# Designing a nanobody against a bacterial NifU family protein

The starting design was a 119-residue nanobody (VHH) with no reliably modelled position on its target, a bacterial NifU family protein or one domain of it. All structures and binding effects described here were predicted by computation, not measured in a laboratory.

Target sequence: MGIEILQEQLEGLKPVLDTAGRAISIVRAEGETITFKLVGFCNGCECSGSYKEGLQDLVREHCPEYSIVEFIED

Starting nanobody: QVQLVESGGGLVQAGGSLRLSCGASGTVDSGSMMGWYRQASGKQRELVASINIYGVTAYADSVKGRFTISRDNAKNTVYLQMNSLKPEDTAVYYCKAIEVTEDDMVVYWGQGTQVTVSS

Modelled complex:
């Protein structure tokens, strides 16, 4: 499966994230690394932890070629 | 807690059809993304089809044109219509849901339902 499926899954989450004032986007996918941007989450606090774990699971399931998952937080 | 329950699996001859259903057994207000995965013996689990809350679908190349995913948001239920089945579609089919809450993003899996396609 590819990054396009992952992107569509992220778009499916947008209504709930928007209601909470949050956004998740893919800002880079190159080599073995995929990078997500997390907007509106707590400042590196526990609020983003389960979202990071969930995103790692999605990458493993849909885009396993990206063995390194990075996050950029606002 | 959310539990996903699959139904509709079984034995079918090649060229036949099956319809899988997956319903949430708990209180789930947001199946933001639901989908079907399958795992054949000795292989990795692979995405078959997914559908978001807007109704936008995605399909694995191997099933495009033959399988159709749909959902009933009021019942929090997802369906997979499988037509023109082939022996290579034989697998355990799993339902998946991603629930997003104020505090968490949680992935749920069903127990799986066997689909066997005989030649």
């Amino acid at each position: 499966m590819g990054i396009e499926i992952l992107q569509e899954q992220l778009e499916g989450l947008k209504p709930v994230l928007d209601t909470a004032g949050r956004a998740i986007s893919i800002v880079r996918a190159e080599g073995e690394t995929i990078t997500f941007k997390l907007v509106g989450f707590c400042n590196g606090c526990e609020c983003s932890g389960s979202y990071k774990e969930g995103l790692q699971d999605l990458v493993r399931e849909h885009c396993p070629e990206y063995s390194i998952v990075e996050f950029i937080e606002d | 807690q959310v539990q996903l329950v699959e139904s509709g699996g079984g034995l079918v001859q090649a060229g036949g059809s099956l319809r899988l259903s997956c319903g949430a057994s708990g209180t789930v207000d947001s199946g933001s993304m639901m989908g079907w995965y399958r795992q054949a013996s000795g292989k990795q689990r692979e995405l078959v089809a997914s559908i978001n809350i807007y109704g936008v679908t995605a399909y694995a190349d191997s099933v495009k044109g033959r399988f159709t995913i749909s959902r009933d948001n009021a019942k929090n239920t997802v369906y997979l219509q499988m037509n023109s089945l082939k022996p290579e579609d034989t697998a355990v089919y799993y339902c998946k849901a991603i629930e997003v809450t104020e505090d968490d993003m949680v992935v749920y899996w069903g127990q799986g339902t066997q689909v066997t396609v005989s030649s």

Residues are numbered sequentially along each chain, not by an antibody scheme. Each round mutated the incumbent, the best design up to that point, and was compared with it.

## Round 1: M33L

M33L, in CDR1, was predicted to stabilize the complex. The nanobody now had a defined position, with Leu33 resting against Gln9, Gly12 and Leu13 on a target helix. Leucine is branched and less flexible than methionine, and may have fitted better into the shallow space over the glycine. This design became the incumbent.

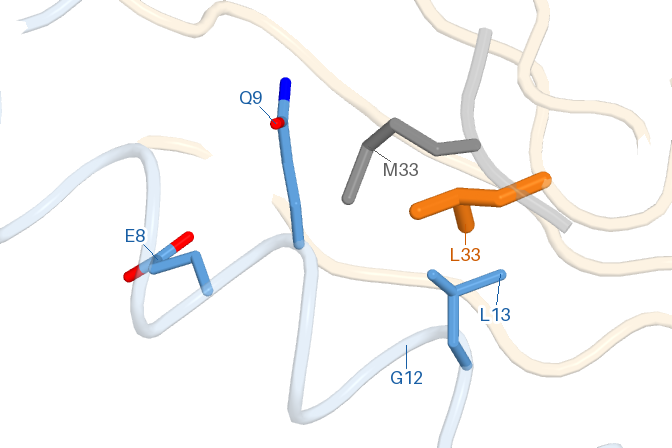
M33L beside target Glu8, Gln9, Gly12 and Leu13, with the old side chain gray, the new one orange and target residues blue. These views use one predicted model apiece and draw its polar contacts as dashes; the text goes by what most predictions agree on, which may be fewer bonds.

## Round 2: M105Q

Computed binding went down sharply with M105Q, in CDR3. Met105 had lain against target Tyr51, Gly54 and Leu55; with glutamine, the complex could no longer be modelled with confidence. The side chains are similar in length, so the likely problem was a polar amide on a nonpolar patch. Methionine stayed.

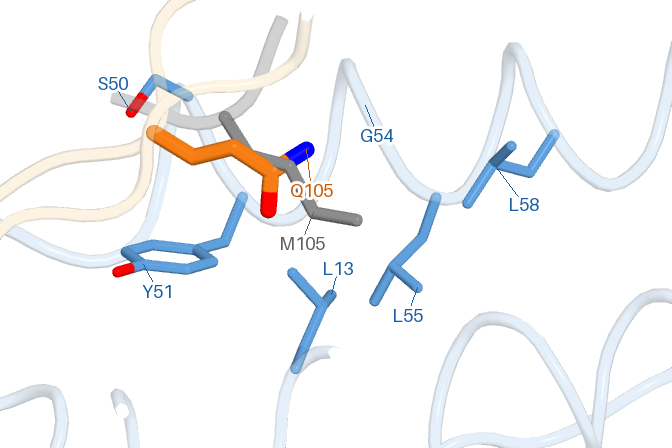
M105Q among target Leu13, Ser50, Tyr51, Gly54, Leu55 and Leu58.

## Round 3: N52R

Predicted binding was weaker with N52R, in CDR2. Asn52 had hydrogen-bonded to the backbone of target Gly12, whereas the mutant's placement was uncertain. A glycine lets a short polar side chain approach the helix backbone, and arginine was probably too long to do the same. It was discarded.

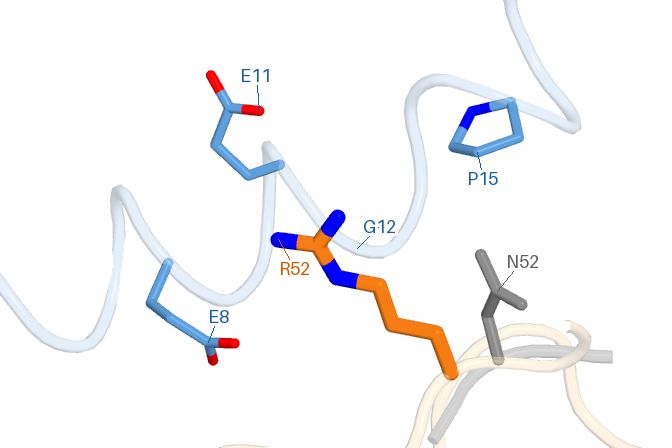
N52R near target Glu8, Glu11, Gly12 and Pro15.

## Round 4: I98T

The CDR3 mutation I98T was predicted to be harmful. Ile98 had touched target Gln9, Leu13 and Leu58, and the threonine variant had no dependable binding mode. Threonine keeps the branching but is smaller and polar, presumably a poor match for the leucines. The incumbent stood.

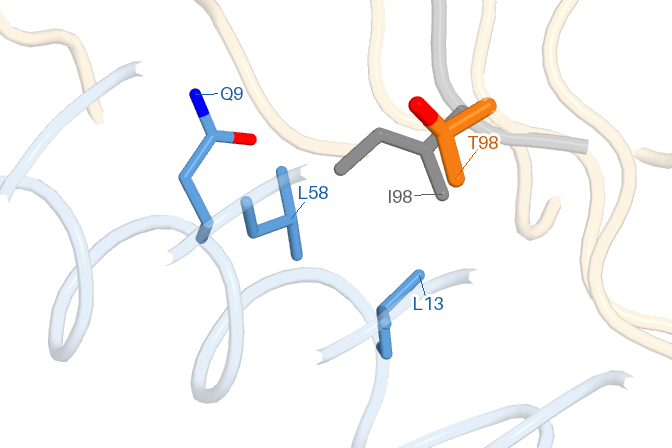
I98T with target Gln9, Leu13 and Leu58.

## Round 5: I53L

I53L, in CDR2, left computed binding about the same. Either isomer only grazed target Val16, suggesting that shape mattered little at this edge. Binder Ala58 picked up a contact with target Glu8, to no evident benefit, and Ile53 was retained.

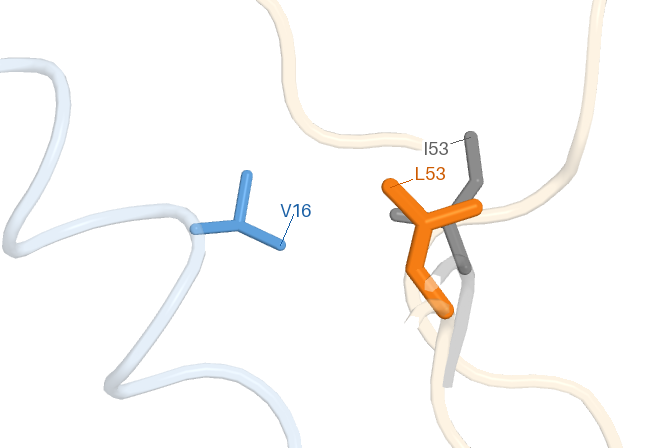
I53L next to target Val16.

## Round 6: L33A, Y54N and D104G

Together, L33A in CDR1, Y54N in CDR2 and D104G in CDR3 were predicted to destabilize the complex greatly. Leu33 had covered target Gln9, Gly12 and Leu13, Tyr54 had leaned on target Pro15 and Val16, and Asp104 had hydrogen-bonded to target Ser50. The mutant lacked a credible placement. Lost nonpolar surface or a floppier CDR3 could explain this, but no single mutation could be blamed. All three were dropped.

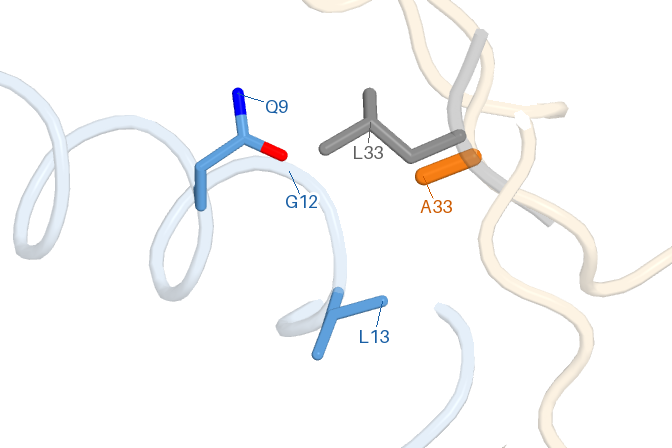
L33A facing target Gln9, Gly12 and Leu13.

## Round 7: V100L

V100L, in CDR3, was predicted to improve binding. Valine had touched target Leu13 and Tyr51; leucine kept these partners and also reached Val16 and Leu17. Its extra length probably filled this hydrophobic patch between the helices more completely. The mutation joined M33L in the incumbent.

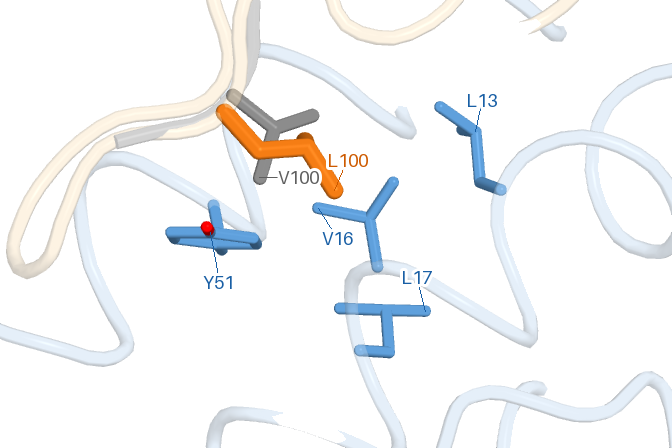
V100L amid target Leu13, Val16, Leu17 and Tyr51.

## Round 8: V107H

Computed binding went up with V107H, in CDR3, which was carried forward. Val107 had contacted target Leu58. Histidine spread across target Gly54, Asp57 and Leu58 and hydrogen-bonded to the Gly54 backbone, a combination open to a flat ring with polar nitrogens.

Changes elsewhere may also have contributed. Binder Tyr37 and Ser50 gained hydrogen bonds to target His62 and Gln9, respectively, while binder Lys96 lost its bond to His62 and Ile98 lost touch with target Leu58.

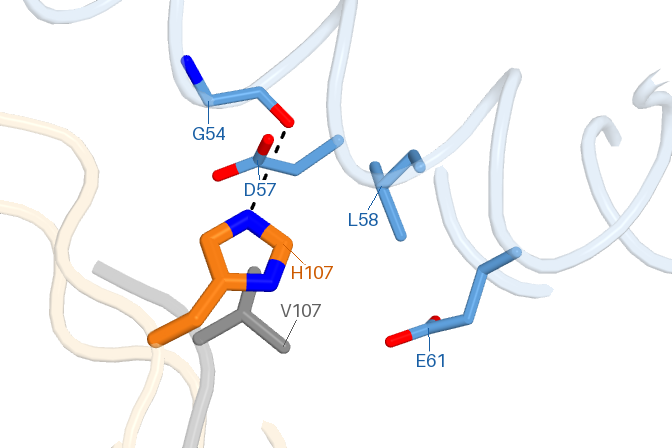
V107H alongside target Gly54, Asp57, Leu58 and Glu61.

## Round 9: S50Y

S50Y, in CDR2, was predicted to impair binding. The binder's serine had hydrogen-bonded to target Gln9. Tyrosine instead lay against target Glu8 and bonded to its backbone. The new contacts apparently did not make up for losing Gln9 or accommodating a bulky ring, and serine was kept.

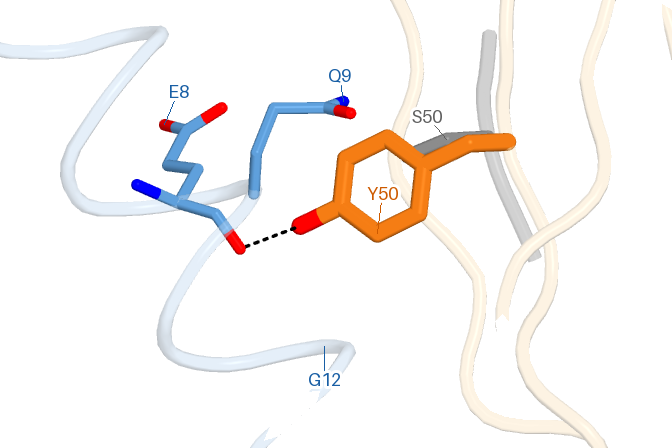
Binder mutation S50Y near target Glu8, Gln9 and Gly12.

## Round 10: L100N

Predicted binding was far weaker with L100N, in CDR3. Asparagine still touched target Tyr51 and even hydrogen-bonded to it, but gave up leucine's contacts with Leu13, Val16 and Leu17. The order of leucine over valine over asparagine suggested that this site rewarded nonpolar coverage much more than a hydrogen bond. Leu100 remained.

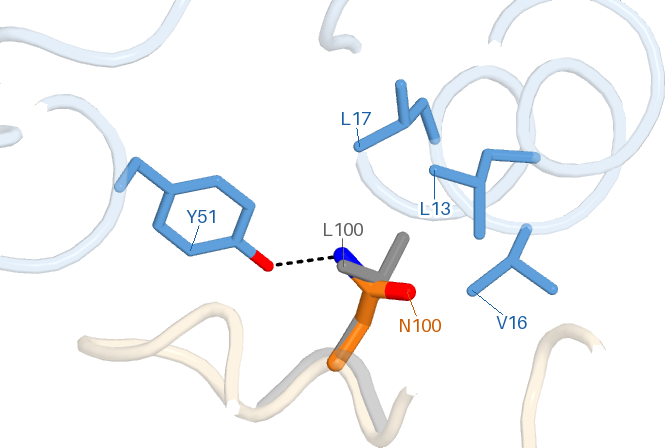
L100N with target Leu13, Val16, Leu17 and Tyr51.

## Round 11: K96H and D104A

The CDR3 pair K96H and D104A was predicted to be helpful, and both entered the incumbent. Lys96 had formed a salt bridge with target Glu61, whereas His96 made no persistent target contact. Asp104 had touched and hydrogen-bonded to target Ser50, while Ala104 only brushed target Ser50 and Tyr51.

Although both positions lost interactions, the binder's framework Arg45 took over the salt bridge with Glu61. That exchange, or removing an acid near an acidic target, may explain the gain, but the mutations were not tested separately.

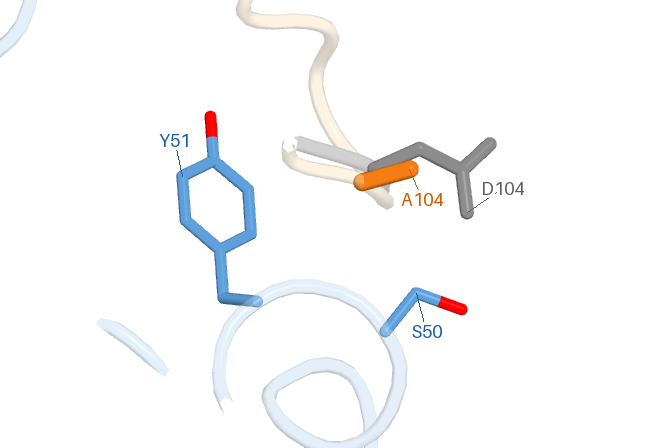
D104A beside target Ser50 and Tyr51.

## Round 12: H107L

H107L, in CDR3, was predicted to destabilize the complex. Leucine still touched target Gly54, Asp57 and Leu58, but could not make histidine's hydrogen bond to the Gly54 backbone. Binder Tyr37 also lost its contact with target Glu61 and its bond to His62, and Asn52 no longer sat against Gly12. Binder Tyr54 and Ile98 gained contacts with target Val16 and Gln9, respectively.

With histidine favored over both valine and leucine, this position seemed to need a polar ring more than plain hydrophobic bulk. His107 stayed.

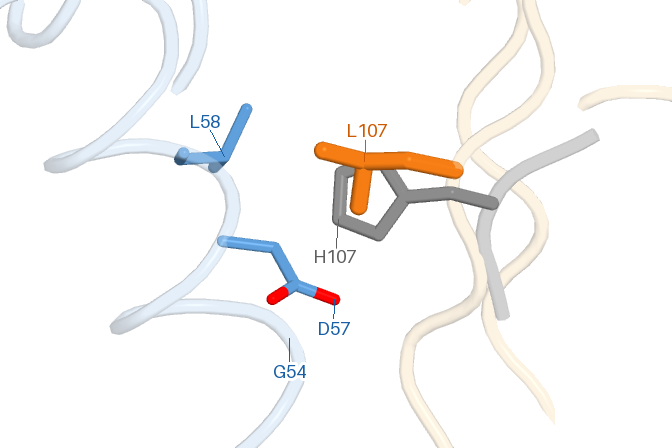
H107L against target Gly54, Asp57 and Leu58.

## Round 13: T101S

T101S, in CDR3, was predicted to be harmless but no improvement. Both residues hydrogen-bonded to target Tyr51 through their own backbone, which probably explains why the side chain mattered little. Binder Met105 added a backbone hydrogen bond to target Ser50 without a clear effect. The incumbent kept threonine.

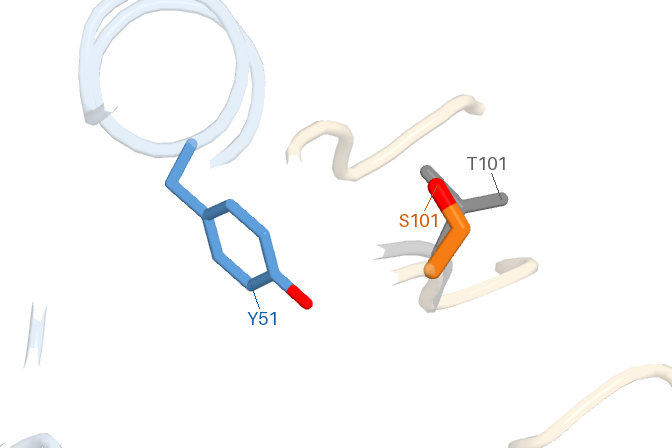
T101S next to target Tyr51.

## Round 14: S32A, Y54L and E102D

Predicted binding was stronger with the combination of S32A in CDR1, Y54L in CDR2 and E102D in CDR3. Each position kept its partner: 32 touched target Val16, 54 touched Pro15, and the backbone of 102 hydrogen-bonded to Arg22. Framework Leu47 lost contact with target Ile5.

Alanine and leucine may suit the nonpolar valine and proline, but the contacts did not explain the gain, and no mutation could be credited alone. All three were carried forward.

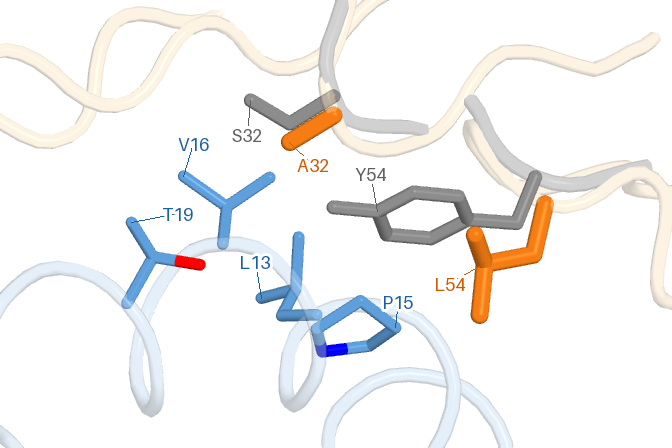
S32A and Y54L near target Leu13, Pro15, Val16 and Thr19.

## Round 15: D103K

Computed binding hardly moved with D103K, in CDR3. Aspartate had only skimmed target Cys47, Ser50 and Tyr51; lysine did likewise and also brushed Glu46, without forming a salt bridge. Tolerance of a charge reversal suggested a side chain facing mostly solvent. The mutation was not adopted.

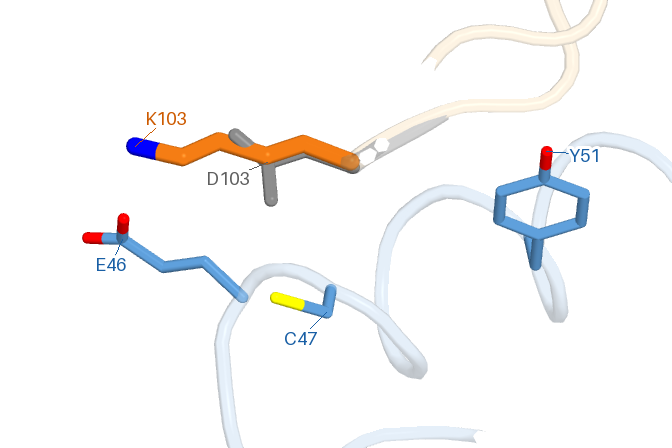
D103K near target Glu46, Cys47 and Tyr51.

## Round 16: A58L

A58L, in CDR2, made essentially no difference to predicted binding. Leucine turned alanine's glancing contact with target Glu8 into a fuller one, though a charged partner probably offered it little. Binder Ser50 gained a hydrogen bond to target Gln9, while Thr101 lost its backbone bond to target Arg22. Alanine was retained.

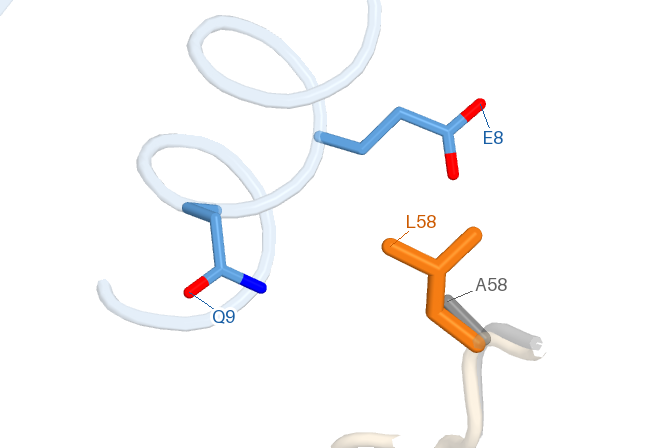
Binder mutation A58L beside target Glu8 and Gln9.

## The final design

The best design came from round 14 and carried S32A, M33L, Y54L, K96H, V100L, E102D, D104A and V107H. Its predicted binding was far stronger than that of the start, and its interface was modelled with confidence.

Final nanobody: QVQLVESGGGLVQAGGSLRLSCGASGTVDSGALMGWYRQASGKQRELVASINILGVTAYADSVKGRFTISRDNAKNTVYLQMNSLKPEDTAVYYCHAIELTDDAMVHYWGQGTQVTVSS

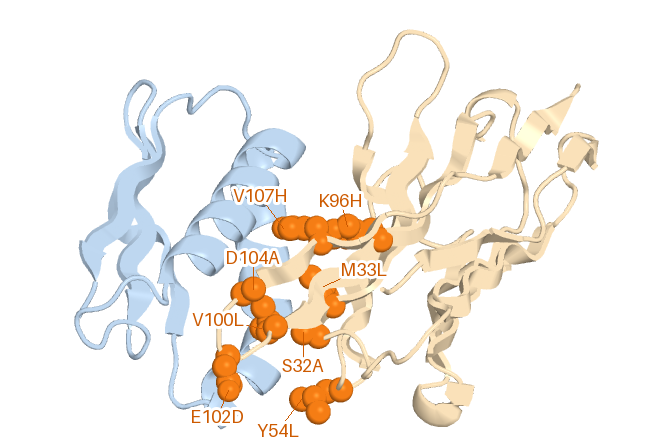
The final complex, with the target pale blue, the binder pale orange and side chains that differ from the start as orange spheres.

## What this target wants from a binder

The predictions favor a hydrophobic core laid across the target's helices. Binder Leu100 covered Leu13, Val16, Leu17 and Tyr51, and Met105 covered Tyr51, Gly54 and Leu55. Binder Ile98 met Leu13, and Leu33 met Gln9 and Leu13. At the edge, binder Ala32 and Leu54 touched Val16 and Pro15, although their individual value was not established.

Around this core, the models favor polar side chains that reach the backbone at the target's helical glycines: a short Asn52 for Gly12 and the His107 ring for Gly54. The framework also took part, with Tyr37 hydrogen-bonding to target Gln9 and His62, Arg45 pairing with Glu61, and Trp109 resting against Glu61. Binder positions 101 and 102 bonded through their backbone, both to target Arg22 and 101 also to Tyr51.

The predictions argue against polar replacements at binder positions 98, 100 and 105, bulky ones at 50 and 52, and an aliphatic side chain at 107. The substitutions tried at 53, 58, 101 and 103 changed little. An added hydrogen bond is not expected to pay if it costs coverage of the hydrophobic core.